# Interface edits in a minibinder against a DUF3006 domain-containing protein

Target, a DUF3006 domain-containing protein from Bacillales: MMKKHQYTLDRIENGCYVFIDYPAEEQTLLIEVSDDKDVLKEGDIVSIEEIDGSYAIEVLEKETKDMKENVQNLLDKLKNKKR

Starting minibinder, 91 residues: MLFVLKKAVKMLKKRLDDKDALAALDLVIETIDVQEEVRDAKKKAPKKVKKLKKKRNKLLNEAIDAYEDIKKNGGPFVPEEILELLIEELN

The site had two parts. On the target's strands and loops lay a largely polar surface that included Asp10, Arg11, Glu25, Glu26, Thr28 and Glu42. A helical stretch presented hydrophobic Met67, Val71, Leu74, Leu75 and Leu78, with Lys77, Lys79 and Lys81 around its end. The binder's first helix spanned both parts, its second faced the polar surface, and its fourth, with the preceding loop, met the target's C-terminal region.

All structures and binding outcomes described here were computed, not measured.

## Step 1. E81F

E81F, in the binder's fourth helix, was predicted to be a large loss for binding relative to the starting design. Glu81 had rested against target Lys81, whereas the phenylalanine variant could not be placed reliably on the target. An acidic side chain probably suited this lysine-rich region better than an aromatic ring. The edit was dropped.

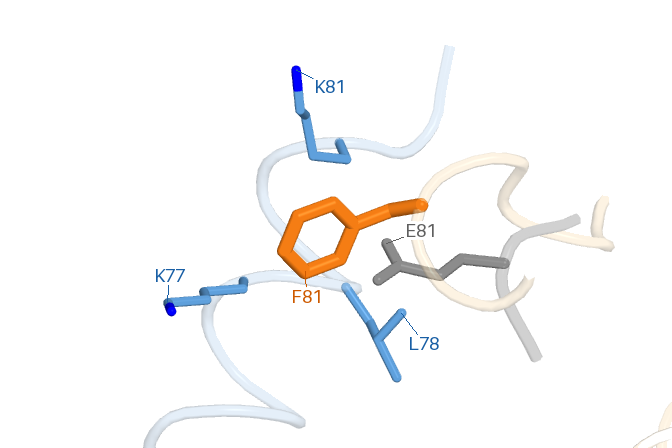
E81F, with the old side chain in gray, the new one in orange, and target Lys77, Leu78 and Lys81 in blue. Throughout, dashed lines are the polar contacts of just the one model drawn; a bond that most other predictions lack is treated as absent in the text.

## Step 2. D40N

According to the prediction, the D40N variant bound about as well as the starting design, which was retained. Asp40, in the second helix, had hydrogen-bonded to the backbone of target Thr28. Asn40 only grazed target Glu26, Gln27 and Thr28, and binder Phe77 lost contact with target Lys81. Neither the charge nor that hydrogen bond appeared essential when side-chain size was preserved.

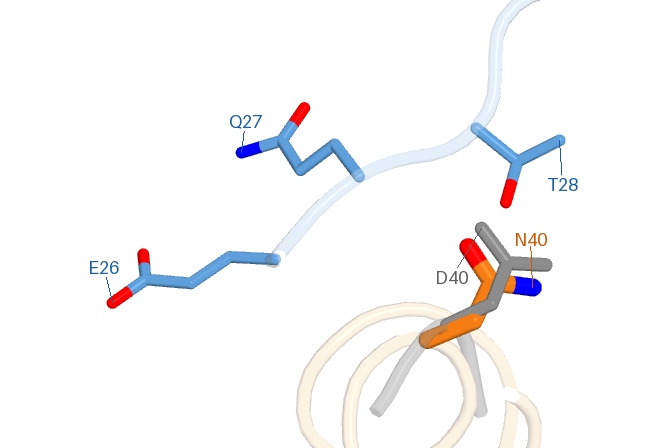
D40N beside target Glu26, Gln27 and Thr28.

## Step 3. L2F

Computationally, the binder carrying L2F bound far less favorably than the starting design and was set aside. Leu2, at the start of the first helix, had hydrogen-bonded to target Glu25 through its backbone. Phenylalanine offers the same backbone, so that contact alone did not explain the result. The ring may have been hard to accommodate, but no dependable model of the complex emerged.

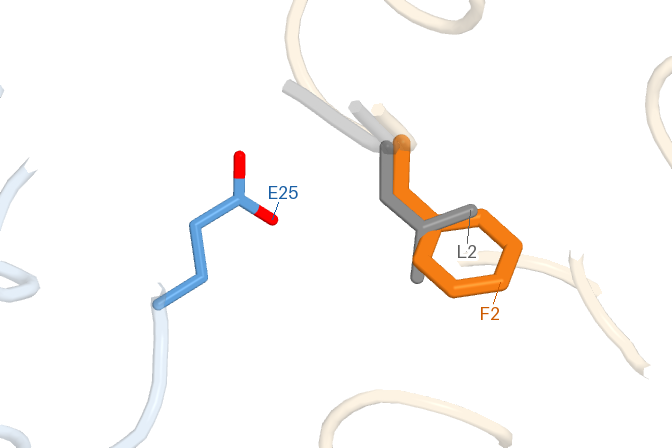
L2F beside target Glu25.

## Step 4. M1F

The modelled complex with the M1F variant was less tight than that of the starting design. Met1, at the binder's N terminus, had lain against target Glu25; with phenylalanine, the binding arrangement was uncertain. A flexible chain plausibly fitted this spot better than a rigid ring, and Met1 was kept.

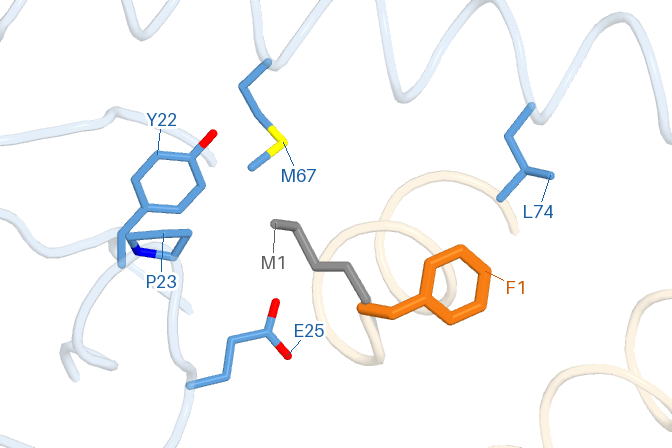
M1F with target Tyr22, Pro23, Glu25, Met67 and Leu74.

## Step 5. K7R

K7R was a predicted gain for binding, and this variant became the best design so far. Lys7, in the first helix, had contacted target Val71. Arg7 kept that contact and added a salt bridge to target Glu42, although binder Phe3 parted from target Asp10 and binder Phe77 from target Lys81. The gain probably came from engaging a polar partner while still covering the valine.

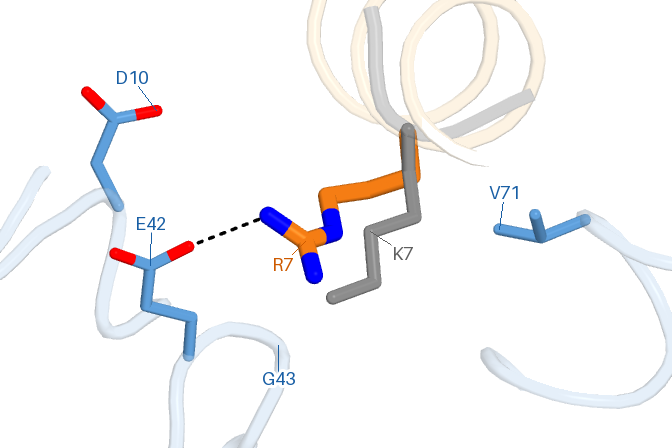
K7R with target Asp10, Glu42, Gly43 and Val71.

## Step 6. K44S

The K44S variant was predicted to bind worse than the best design so far and was not kept. Lys44, in the second helix, had hydrogen-bonded to the backbone of target Thr28, whereas Ser44 made no consistent contact. Binder Asp40 gained a hydrogen bond to target Thr28 and binder Arg39 settled against target Glu25, but binder Leu2 lost its backbone bond to that glutamate. Serine was probably too short to replace lysine.

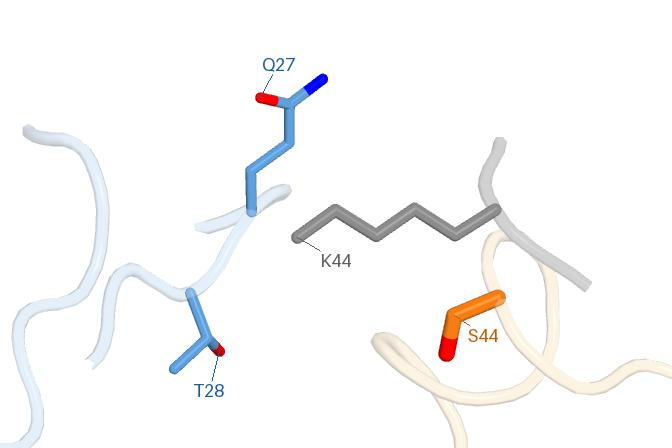
K44S beside target Gln27 and Thr28.

## Step 7. L5M

In the computation, the binder carrying L5M bound unfavorably compared with the best design so far. Leu5, in the first helix, had only brushed target Leu74, while Met5 packed against it. The added contact did not explain the loss. Leucine may have supported the binder's own fold better, and it was retained.

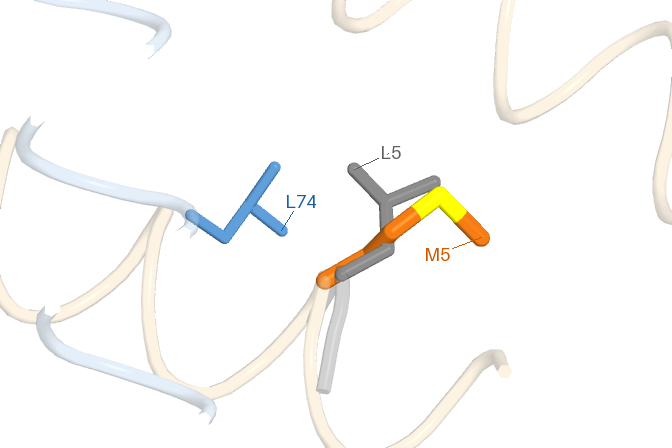
L5M beside target Leu74.

## Step 8. F3Y

The complex with the F3Y variant was predicted to be far weaker than that of the best design so far. Phe3, in the first helix, had nestled among target Thr8, Gly43 and Met67, with its backbone hydrogen-bonded to target Glu25. The tyrosine variant had no trustworthy placement and was discarded. Tyrosine adds only a hydroxyl, suggesting that this niche lacked either room or a polar partner for it.

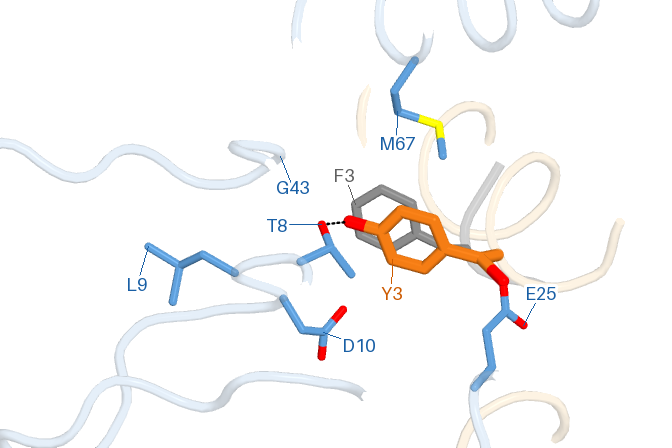
F3Y with target Thr8, Leu9, Asp10, Glu25, Gly43 and Met67.

## Step 9. F3W

F3W was a large computed loss for binding relative to the best design so far. It put a bulkier ring where Phe3 had met target Thr8, Gly43 and Met67, and the geometry of the complex was again unresolved. Together with the tyrosine result, this suggested a niche closely matched to a plain phenyl ring. Phe3 stayed.

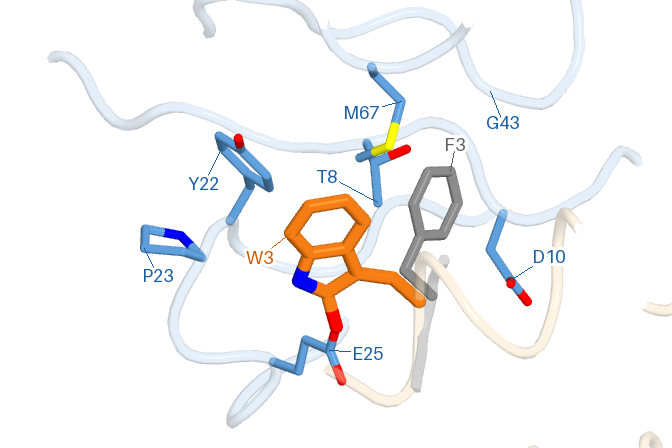
F3W with target Thr8, Asp10, Tyr22, Pro23, Glu25, Gly43 and Met67.

## Step 10. R15D

According to the prediction, the R15D variant bound better than the best design so far. Arg15, in the first helix, had pressed against target Lys79, bringing like charges together; Asp15 formed a salt bridge with it instead. Binder Leu12 also gained contact with that lysine, and binder Glu81 with target Lys77. Turning repulsion into attraction was the likely benefit, and R15D was carried forward with K7R.

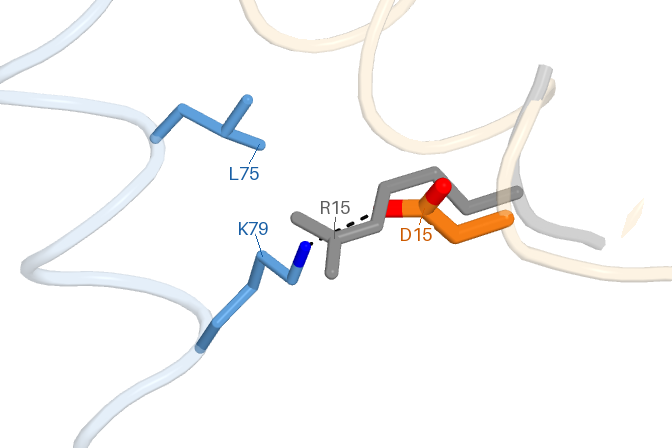
R15D beside target Leu75 and Lys79.

## Step 11. F77V

Computationally, the binder carrying F77V bound comparably to the best design so far, and the edit was not adopted. Phe77, in the loop before the fourth helix, had leaned on target Lys81 and Lys82, while the smaller Val77 had no lasting contact. The ring's contact with the target's tail apparently contributed little.

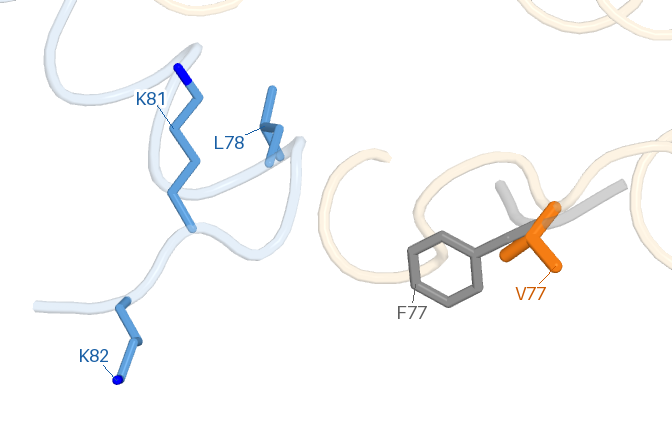
F77V with target Leu78, Lys81 and Lys82.

## Step 12. R39K

The modelled complex with the R39K variant was about as tight as that of the best design so far. Arg39, in the second helix, had formed a salt bridge with target Glu25, hydrogen-bonded to its backbone and touched target Glu26. Lys39 lost the bridge but kept the hydrogen bond and lay against both glutamates. Binder Glu36 meanwhile exchanged one acidic neighbor, target Asp10, for another, Glu25. The bridge seemed dispensable, though Arg39 was retained.

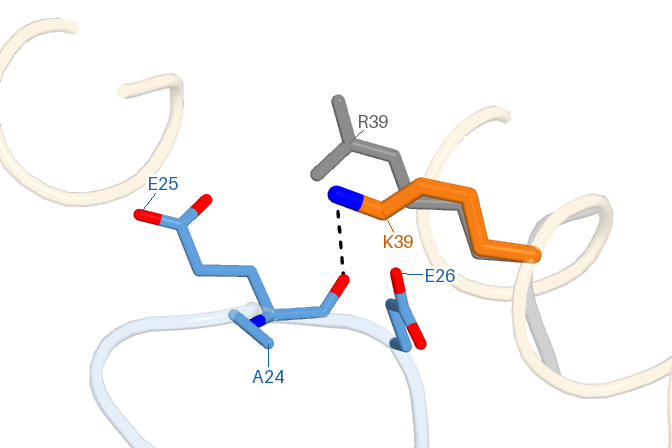
R39K with target Ala24, Glu25 and Glu26.

## Step 13. R7Q

R7Q was a predicted gain over the best design so far and was carried forward with R15D. Gln7 replaced arginine's salt bridge to target Glu42 with a hydrogen bond and still contacted target Val71. Binder Met1 shifted from target Pro23 to Glu25, binder Phe3 and Val4 gained contact with target Asp10 and Asn70, respectively, and binder Leu12 left target Lys79. Position 7 evidently needed no positive charge; a smaller polar group may have let the first helix seat better.

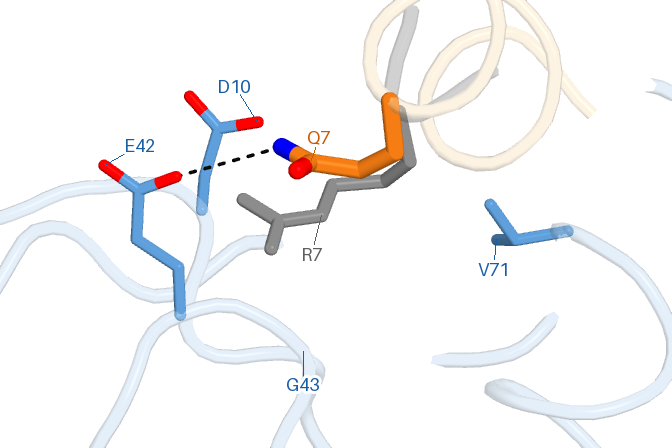
R7Q with target Asp10, Glu42, Gly43 and Val71.

## Step 14. E36F

The E36F variant was predicted to bind much like the best design so far and was not taken further. Glu36, in the second helix, had touched target Ile20 and formed a salt bridge with Arg11, but sat near the target's like-charged Asp10. Phe36 lay against target Ile20 and Glu25. Binder Leu5 replaced Leu85 against target Leu74, binder Leu12 regained target Lys79, and binder Gln7 lost its hydrogen bond to target Glu42. These gains and losses may have roughly cancelled.

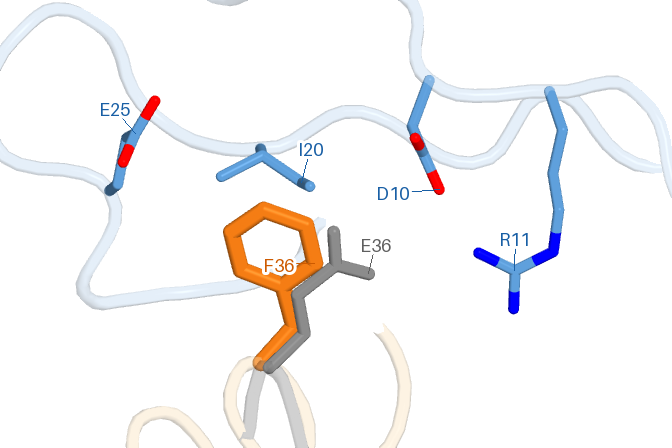
E36F with target Asp10, Arg11, Ile20 and Glu25.

## Step 15. D40K

In the computation, the binder carrying D40K bound far less favorably than the best design so far and was rejected. Asp40 had rested on target Thr28, bonded to its backbone and shared a main-chain hydrogen bond with target Glu26. Lys40 merely lay against Glu26. Binder Met1, Leu2 and Phe3 lost interactions with target Met67, Glu25 and Asp10, respectively, although binder Leu12 gained target Lys79. Because asparagine had been tolerated earlier, lysine's length or positive charge was a likelier cause than removal of the acid.

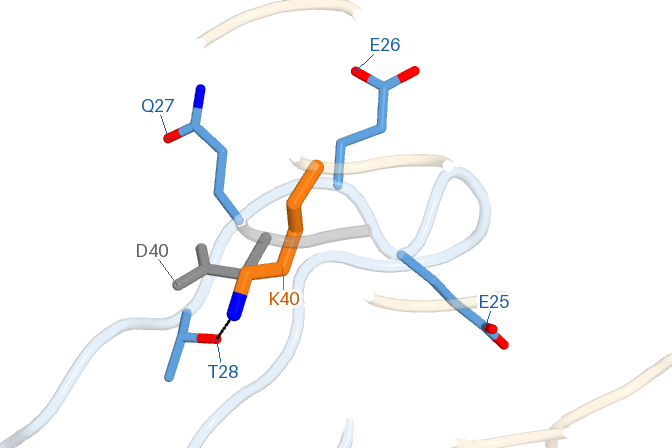
D40K with target Glu25, Glu26, Gln27 and Thr28.

## Step 16. L5Y

The predicted complex with the L5Y variant was less tight than that of the best design so far, so Leu5 remained. Tyr5 made fuller contact with target Leu74, and binder Leu12 reached target Lys79, but binder Ala8 and Leu85 lost target Leu75 and Leu74, respectively. As with methionine, more contact from position 5 accompanied a poorer result, perhaps because neighboring packing was disturbed.

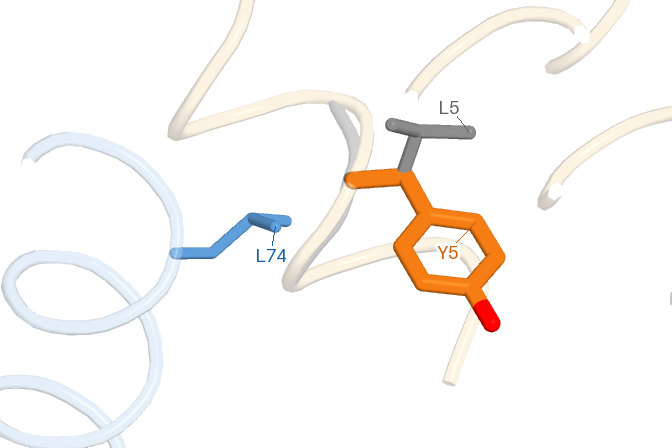
L5Y beside target Leu74.

## The best design and what the predictions favored

Best design overall: MLFVLKQAVKMLKKDLDDKDALAALDLVIETIDVQEEVRDAKKKAPKKVKKLKKKRNKLLNEAIDAYEDIKKNGGPFVPEEILELLIEELN

This design differed from the start by K7Q and R15D and was predicted to bind far better, with a confidently modelled interface.

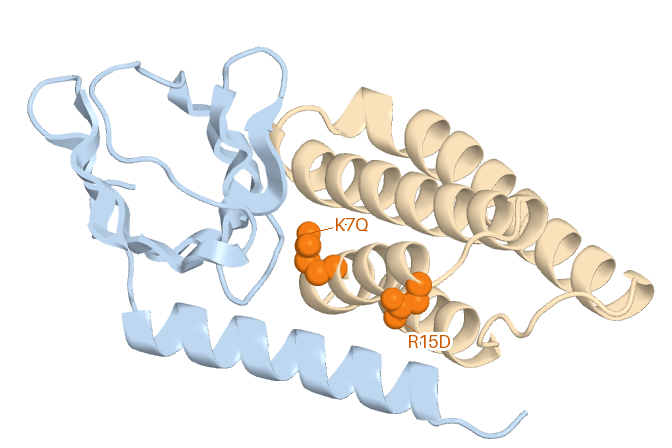
The whole final complex, with the target in pale blue, the binder in pale orange, and the changed side chains, Gln7 and Asp15, as orange spheres.

The predictions favored a first helix anchored by Phe3 against target Thr8, Gly43 and Met67. Nonpolar binder residues covered the target's helical face: Val4, Ala8, Met11, Leu12 and Leu85 around Leu74 and Leu75, and Pro79 and Ile82 at Leu78. Beside them, the preferred choices were a neutral amide at position 7, reaching target Glu42, and acids at positions 15 and 81, facing the target's lysines. On the second helix, the models favored a compact aspartate or asparagine at position 40 and a long hydrogen-bond donor at position 44, both near target Thr28. Positions 36, 39 and 77 tolerated the replacements tried.

The predictions disfavored phenylalanine at positions 1, 2 and 81, larger rings at position 3, methionine or tyrosine at position 5, lysine at position 40, serine at position 44, and a positive charge opposite target Lys79.